The target was osmotin, a thaumatin-like protein from Pleurotus ostreatus.

Target sequence: MQFSLKLLAIAFAIFPSALADRTFVININNDCPSDVPLFINAAFDSIIPRGAGVTKTFPENFSGLIYSTANGGLGTGRLVTSAGFHLEDDYYYILKDETHFNMGVTVSPQAAAANGFCPKLSCETADCTGVFPLSQQPLSFPPPGDSPPAPPLAECPGANSGFTVTFCPTQAFPPDADI

Starting minibinder: MSLYEVLALVPAYPAFETEEDLKKGKKIAVKFAKENPDEKDKEKFIKELKKELKKNGVKFMDLQ

The two are predicted to dock like this:
Amino acid sequence: MQFSLKLLAIAFAIFPSALADRTFVININNDCPSDVPLFINAAFDSIIPRGAGVTKTFPENFSGLIYSTANGGLGTGRLVTSAGFHLEDDYYYILKDETHFNMGVTVSPQAAAANGFCPKLSCETADCTGVFPLSQQPLSFPPPGDSPPAPPLAECPGANSGFTVTFCPTQAFPPDADI
Amino acid sequence: MSLYEVLALVPAYPAFETEEDLKKGKKIAVKFAKENPDEKDKEKFIKELKKELKKNGVKFMDLQ
């Protein structure tokens, strides 16, 4: 009895598991008393009607600012309060121009806060705390570790795949001295 | 159109490029509101405002 050596080299094609890149869903709500323009990294995106929202999908390599120019802001991201993201490391923050407070902003991860991770960020007044001033805008980010990053930087690691940004959480614009 | 309504609309539709353009644009918009207190056609008001901004050399991104 002859063992047939015609083992079909059934190439077990090693099918590498396709590792999908992470994507994030950011819901942007306009609670302001007017329609507002949405900007992303100095690019106009759309007008968000009063009381409405938009949903944006970002790759994990997105790093930048989400803001509105309503109530005396500039399209360049000056004179606004911004939601900031560095999604590769699950980082988020609020950036506030210390020369003009155009509107309040909140940033909430979809995952629940735990152990100093995934906090809701809020800047609802001109003298709010827990924010980066524009003069200290982060240009680089620390590598993530086992502890939350130093405030005002926040991190929502693990299974979090989304955030909610709210413009005008108080449903009003702050006073404009030029009125 | 009321002054409150104008000041909410102006920043929402023209995105000014510089602080100087913003200051000029606000002044022009306030003047337009005071001159047209009964105007209720928001689209017409914004169209006419953009014409006046361009005429005065105010730089803005046209958010249409």

All structures and binding outcomes here came from computation, and none was measured.

## Design 1

The binder replacements K26L/K42L/M61F reduced predicted binding and left no reliable pose. In the template, the best design so far, K26 formed salt bridges with target D176 and D178, K42 grazed target D35, and M61 packed against target F39. Leucine cannot pair with acids, which may explain the loss, though no replacement was tested alone.

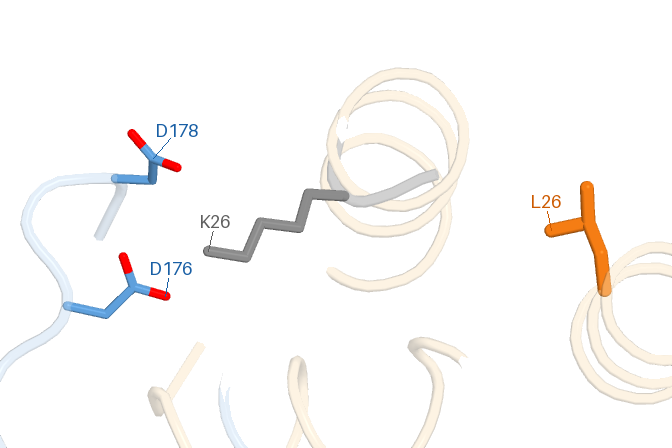
K26L overlaid on the template's pose near target D176 and D178, with the old side chain gray, the new one orange and target residues blue. In every panel, a dashed line is a polar contact in that particular model; the description keeps to bonds found in a majority of the models.

## Design 2

With A15H/T18V, predicted binding was essentially unchanged, and the template stayed. Histidine kept this loop position's contact with target F39 and also reached target G75, to no evident benefit. Valine, like threonine, only brushed target L74.

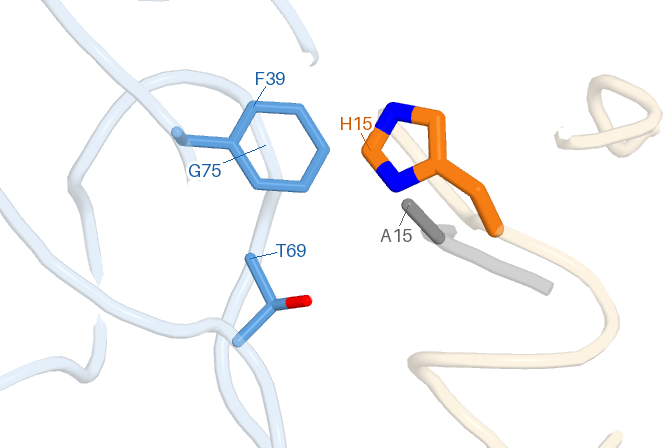
A15H with target F39, T69 and G75.

## Design 3

M1P/F32L improved predicted binding and became the template. Neither the binder's first residue nor position 32, in helix 2, touched the target consistently before or after, so the contacts did not explain the gain.

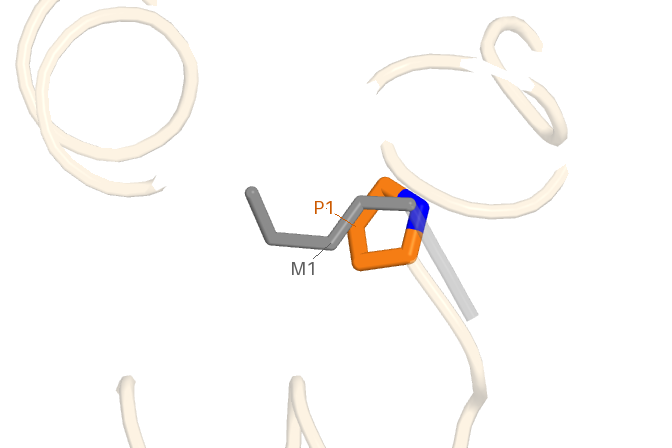
M1P, with no target residue close enough to draw.

## Design 4

Y13F/F16P/E19G sent computed binding sharply down, and no pose could be trusted. Binder Y13 had hydrogen-bonded to target D35 and packed on target I47. The F16 backbone had hydrogen-bonded to that of target G75, while E19 had paired with target R78 and rested on target L79. Phenylalanine lacks the hydroxyl, proline the backbone NH and glycine the side chain, so any of these could have mattered.

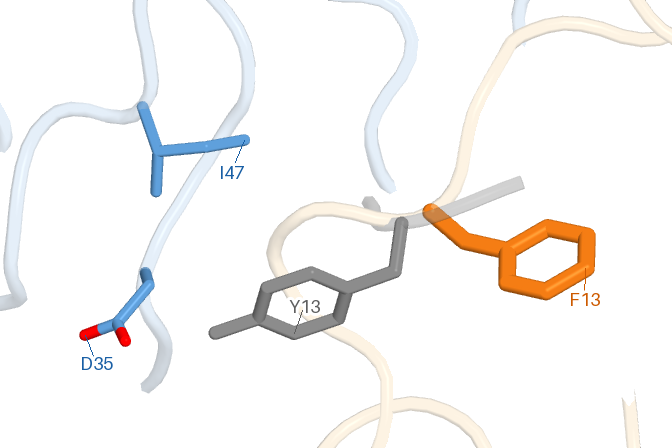
Y13F overlaid on the template's pose, with target D35 and I47.

## Design 5

Y13K/L63F underperformed badly in silico, giving no dependable pose. Lysine might have paired with target D35, but it gave up the tyrosine ring that lay against target I47. Binder L63 had sat among target P37, F39, F44 and I47, a hydrophobic patch where phenylalanine may have been too bulky.

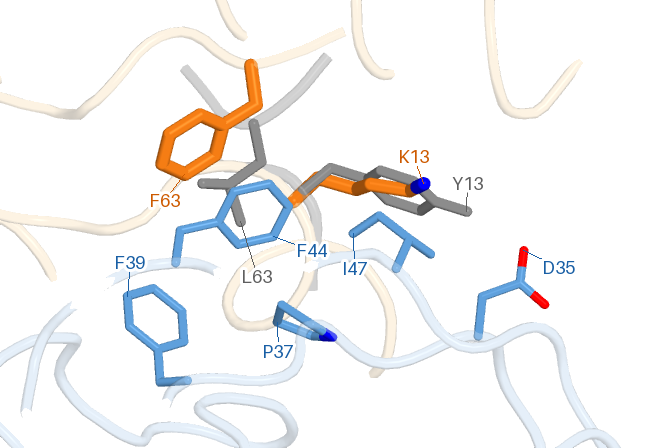
L63F and Y13K overlaid on the template's pose, with target D35, P37, F39, F44 and I47.

## Design 6

For Y13N/L63M, predicted binding was again greatly reduced, with the pose uncertain. Asparagine can hydrogen-bond, but is probably too short to replace tyrosine at target D35 and I47. Methionine kept position 63 hydrophobic while changing its shape.

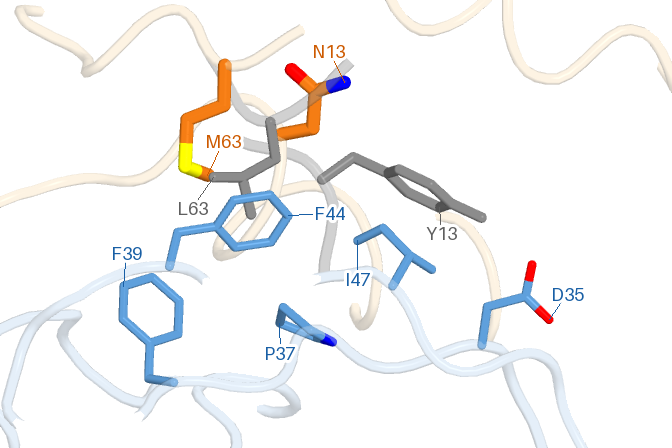
L63M and Y13N with target D35, P37, F39, F44 and I47.

## Design 7

Computed binding fell steeply with Y4D/F16P/M61I, and the binder could not be placed with confidence. Y4, in helix 1, had only skimmed target P33 and F173. Likelier causes were proline disrupting the backbone bond to target G75, or isoleucine fitting poorly against target F39.

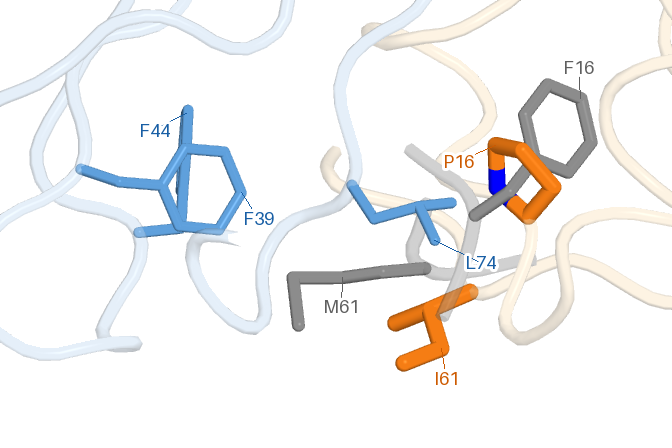
F16P and M61I with target F39, F44 and L74.

## Design 8

E17L/L63M reduced predicted binding. Binder position 17 lost a faint contact with target T76 and still grazed target L74. Methionine packed on target P37, F39 and F44 but no longer on I47, suggesting that leucine filled the patch better. The milder loss than in design 6, which shared L63M, hinted that Y13N had been costly there.

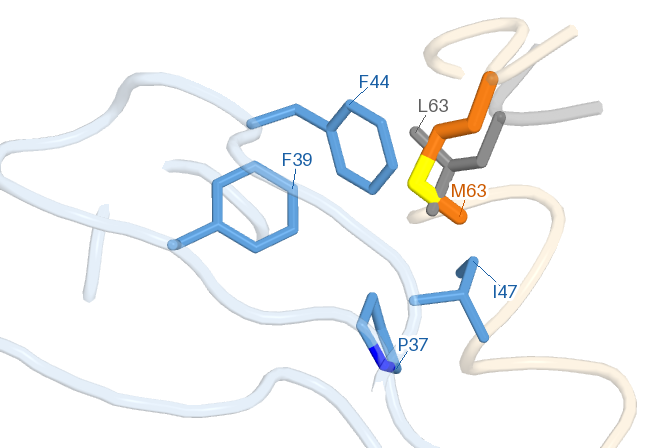
L63M with target P37, F39, F44 and I47.

## Design 9

Y4W/A15G/E17N left predicted binding about level, and was not carried forward. Tryptophan packed on target I179 and asparagine on target T76, where their predecessors had made only glancing contacts, while glycine let go of target F39. These changes may have cancelled out, or each may have mattered little.

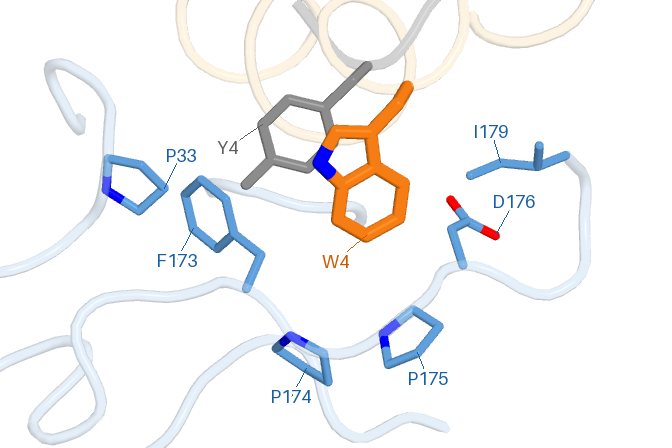
Y4W with target P33, F173, P174, P175, D176 and I179.

## Design 10

With A12G/T18S, computed binding went down. Binder A12 had lightly touched target D35, V36, P37 and I47; glycine held none of these contacts, while serine still brushed target L74. The pose shifted, and binder Y13 lost its hydrogen bond to target D35. Glycine may have loosened helix 1 or removed a small support beneath it.

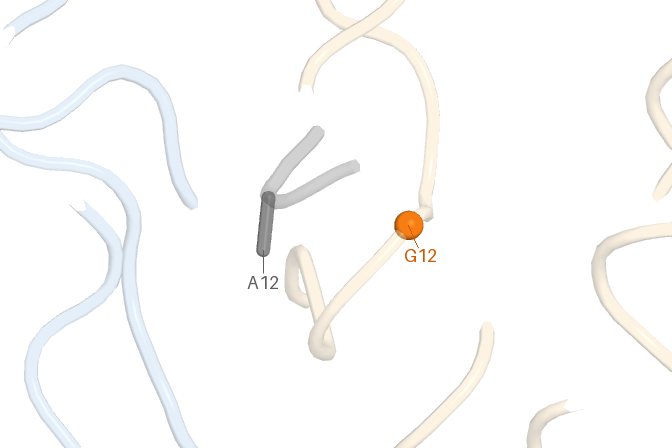
A12G, with the old binder laid onto the new pose and no target residue close enough to draw.

## Design 11

L7W/P14F/M61L outperformed the template by a wide margin in silico and replaced it. Binder L7 had packed on target D176 and I179, whereas tryptophan kept only I179. Position 14 made no lasting target contact either way, and leucine took over methionine's contact with target F39.

Better packing or a changed loop shape was possible, but the contacts did not account for the gain. Binder Y13 also lost its hydrogen bond to target D35, so that bond appeared dispensable here.

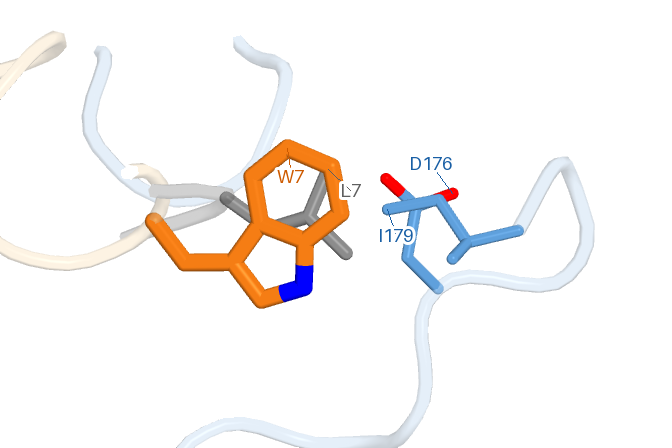
L7W with target D176 and I179.

## Design 12

E19D/L63I cut predicted binding heavily and gave no convincing pose. Binder E19 had packed on target L79, and L63 on target P37, F44 and I47. Both replacements were conservative, but aspartate has less reach and isoleucine branches nearer the backbone, so either could have spoiled a close fit.

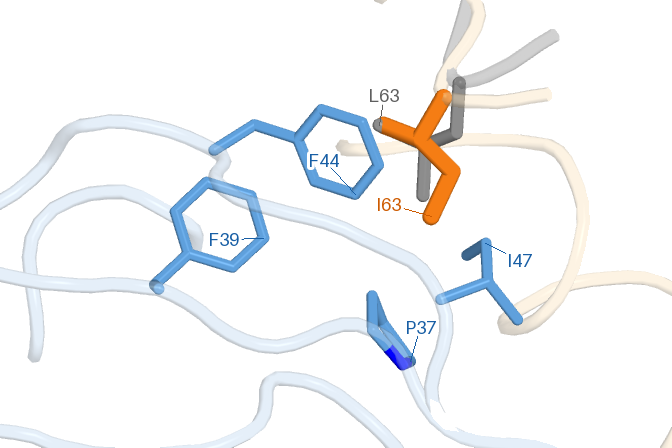
L63I overlaid on the template's pose, with target P37, F39, F44 and I47.

## Design 13

Computed binding went up with Y4E/A8K, which became the template. Glutamate gave up tyrosine's marginal contact with target P33. Lysine packed along target P33 and S34, where alanine had merely grazed S34 and D35. Its longer chain may have helped, as might pairing with binder E4 one helical turn away, but the two replacements were not separated.

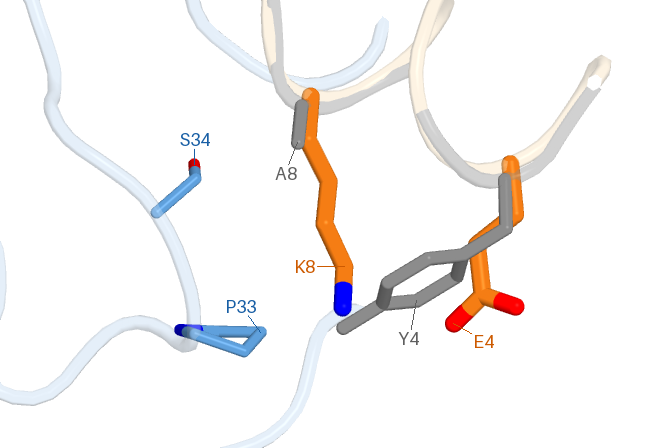
A8K and Y4E with target P33 and S34.

## Design 14

Under A15L/L61I/Q64I, predicted binding was strongly reduced and the pose was unresolved. Binder A15 and L61 had both packed on target F39, while Q64 had just reached target I47. Size alone at position 15 seemed a weak explanation, since histidine had been tolerated. Isoleucine at 61, also present in design 7, was a recurring suspect.

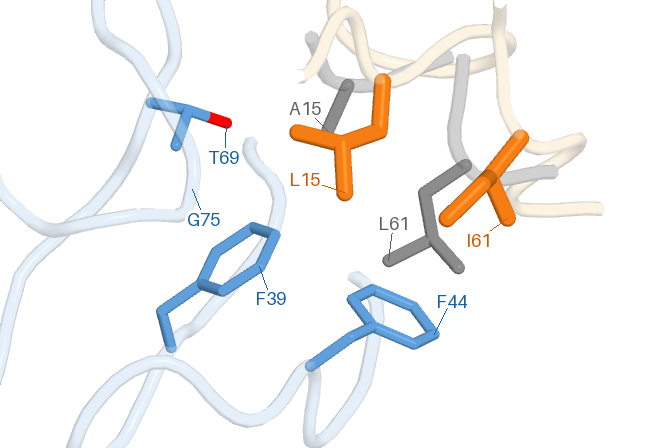
A15L and L61I with target F39, F44, T69 and G75.

## Design 15

K8I/L22M/L63I fell far short of the template in silico, with no reliable pose. It altered K8 against target P33 and S34, L22 against target G72, L74 and I179, and L63 on the hydrophobic patch. L63I was shared with design 12, again suggesting a poor fit, though the other replacements could have contributed.

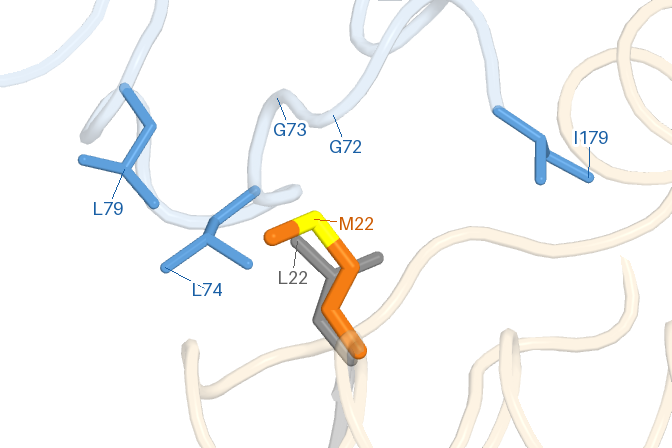
L22M with target G72, G73, L74, L79 and I179.

## Design 16

K8R/E17K made no clear difference to predicted binding, and the template stayed. Arginine kept target S34, lost P33 and brought its positive charge near target R50. Lysine at 17 packed on target T76 as glutamate had, suggesting that this contact depended little on charge.

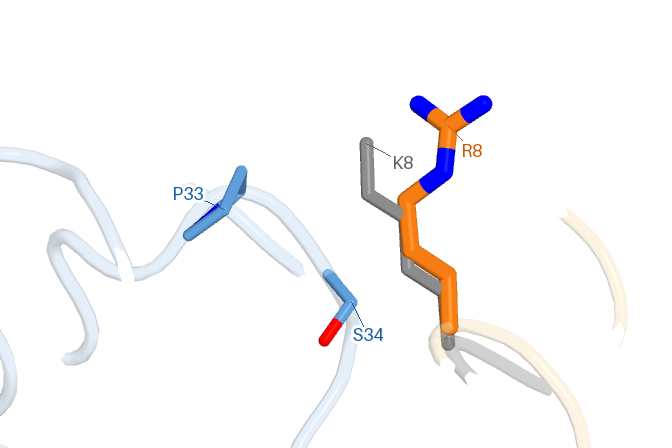
K8R with target P33 and S34.

## What the predictions favored

Design 13 was the best overall, carrying M1P/Y4E/L7W/A8K/P14F/F32L/M61L. It had a confidently modelled interface and far better predicted binding than the start.

Final sequence: PSLEEVWKLVPAYFAFETEEDLKKGKKIAVKLAKENPDEKDKEKFIKELKKELKKNGVKFLDLQ

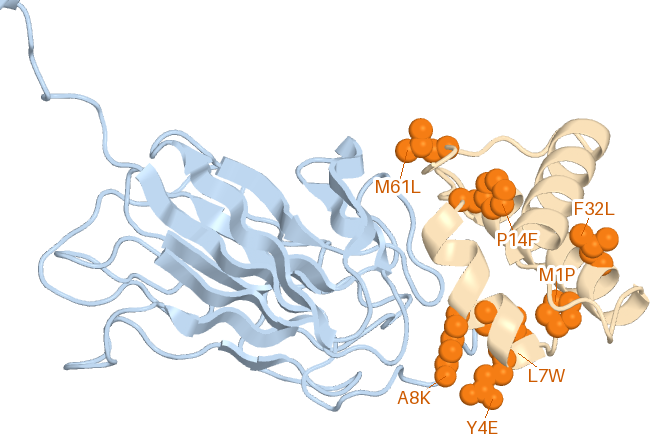
The final complex, with the target pale blue, the binder pale orange and side chains that differ from the start as orange spheres.

The predictions favored leucine at binder position 63, against target P37, F44 and I47, and leucine at 61, with A15, against target F39. Nonpolar L22 covered target G72, L74 and I179, and P11 met target A70. Longer charged side chains suited position 8 along target P33 and S34, position 19 on target L79, and position 26, where lysine paired with target D176. The F16 backbone bonded to target G75. Positions 15 and 17 accepted some variety.

Because replacements always came in groups, the cautions are inferences. The predictions argued against isoleucine or phenylalanine at 61, proline at 16, glycine at 12, a shorter residue at 19 and loss of the charge at 26. Every design that replaced L63 or Y13 also underperformed in silico, even though the tyrosine's hydrogen bond to target D35 was not needed in the best design.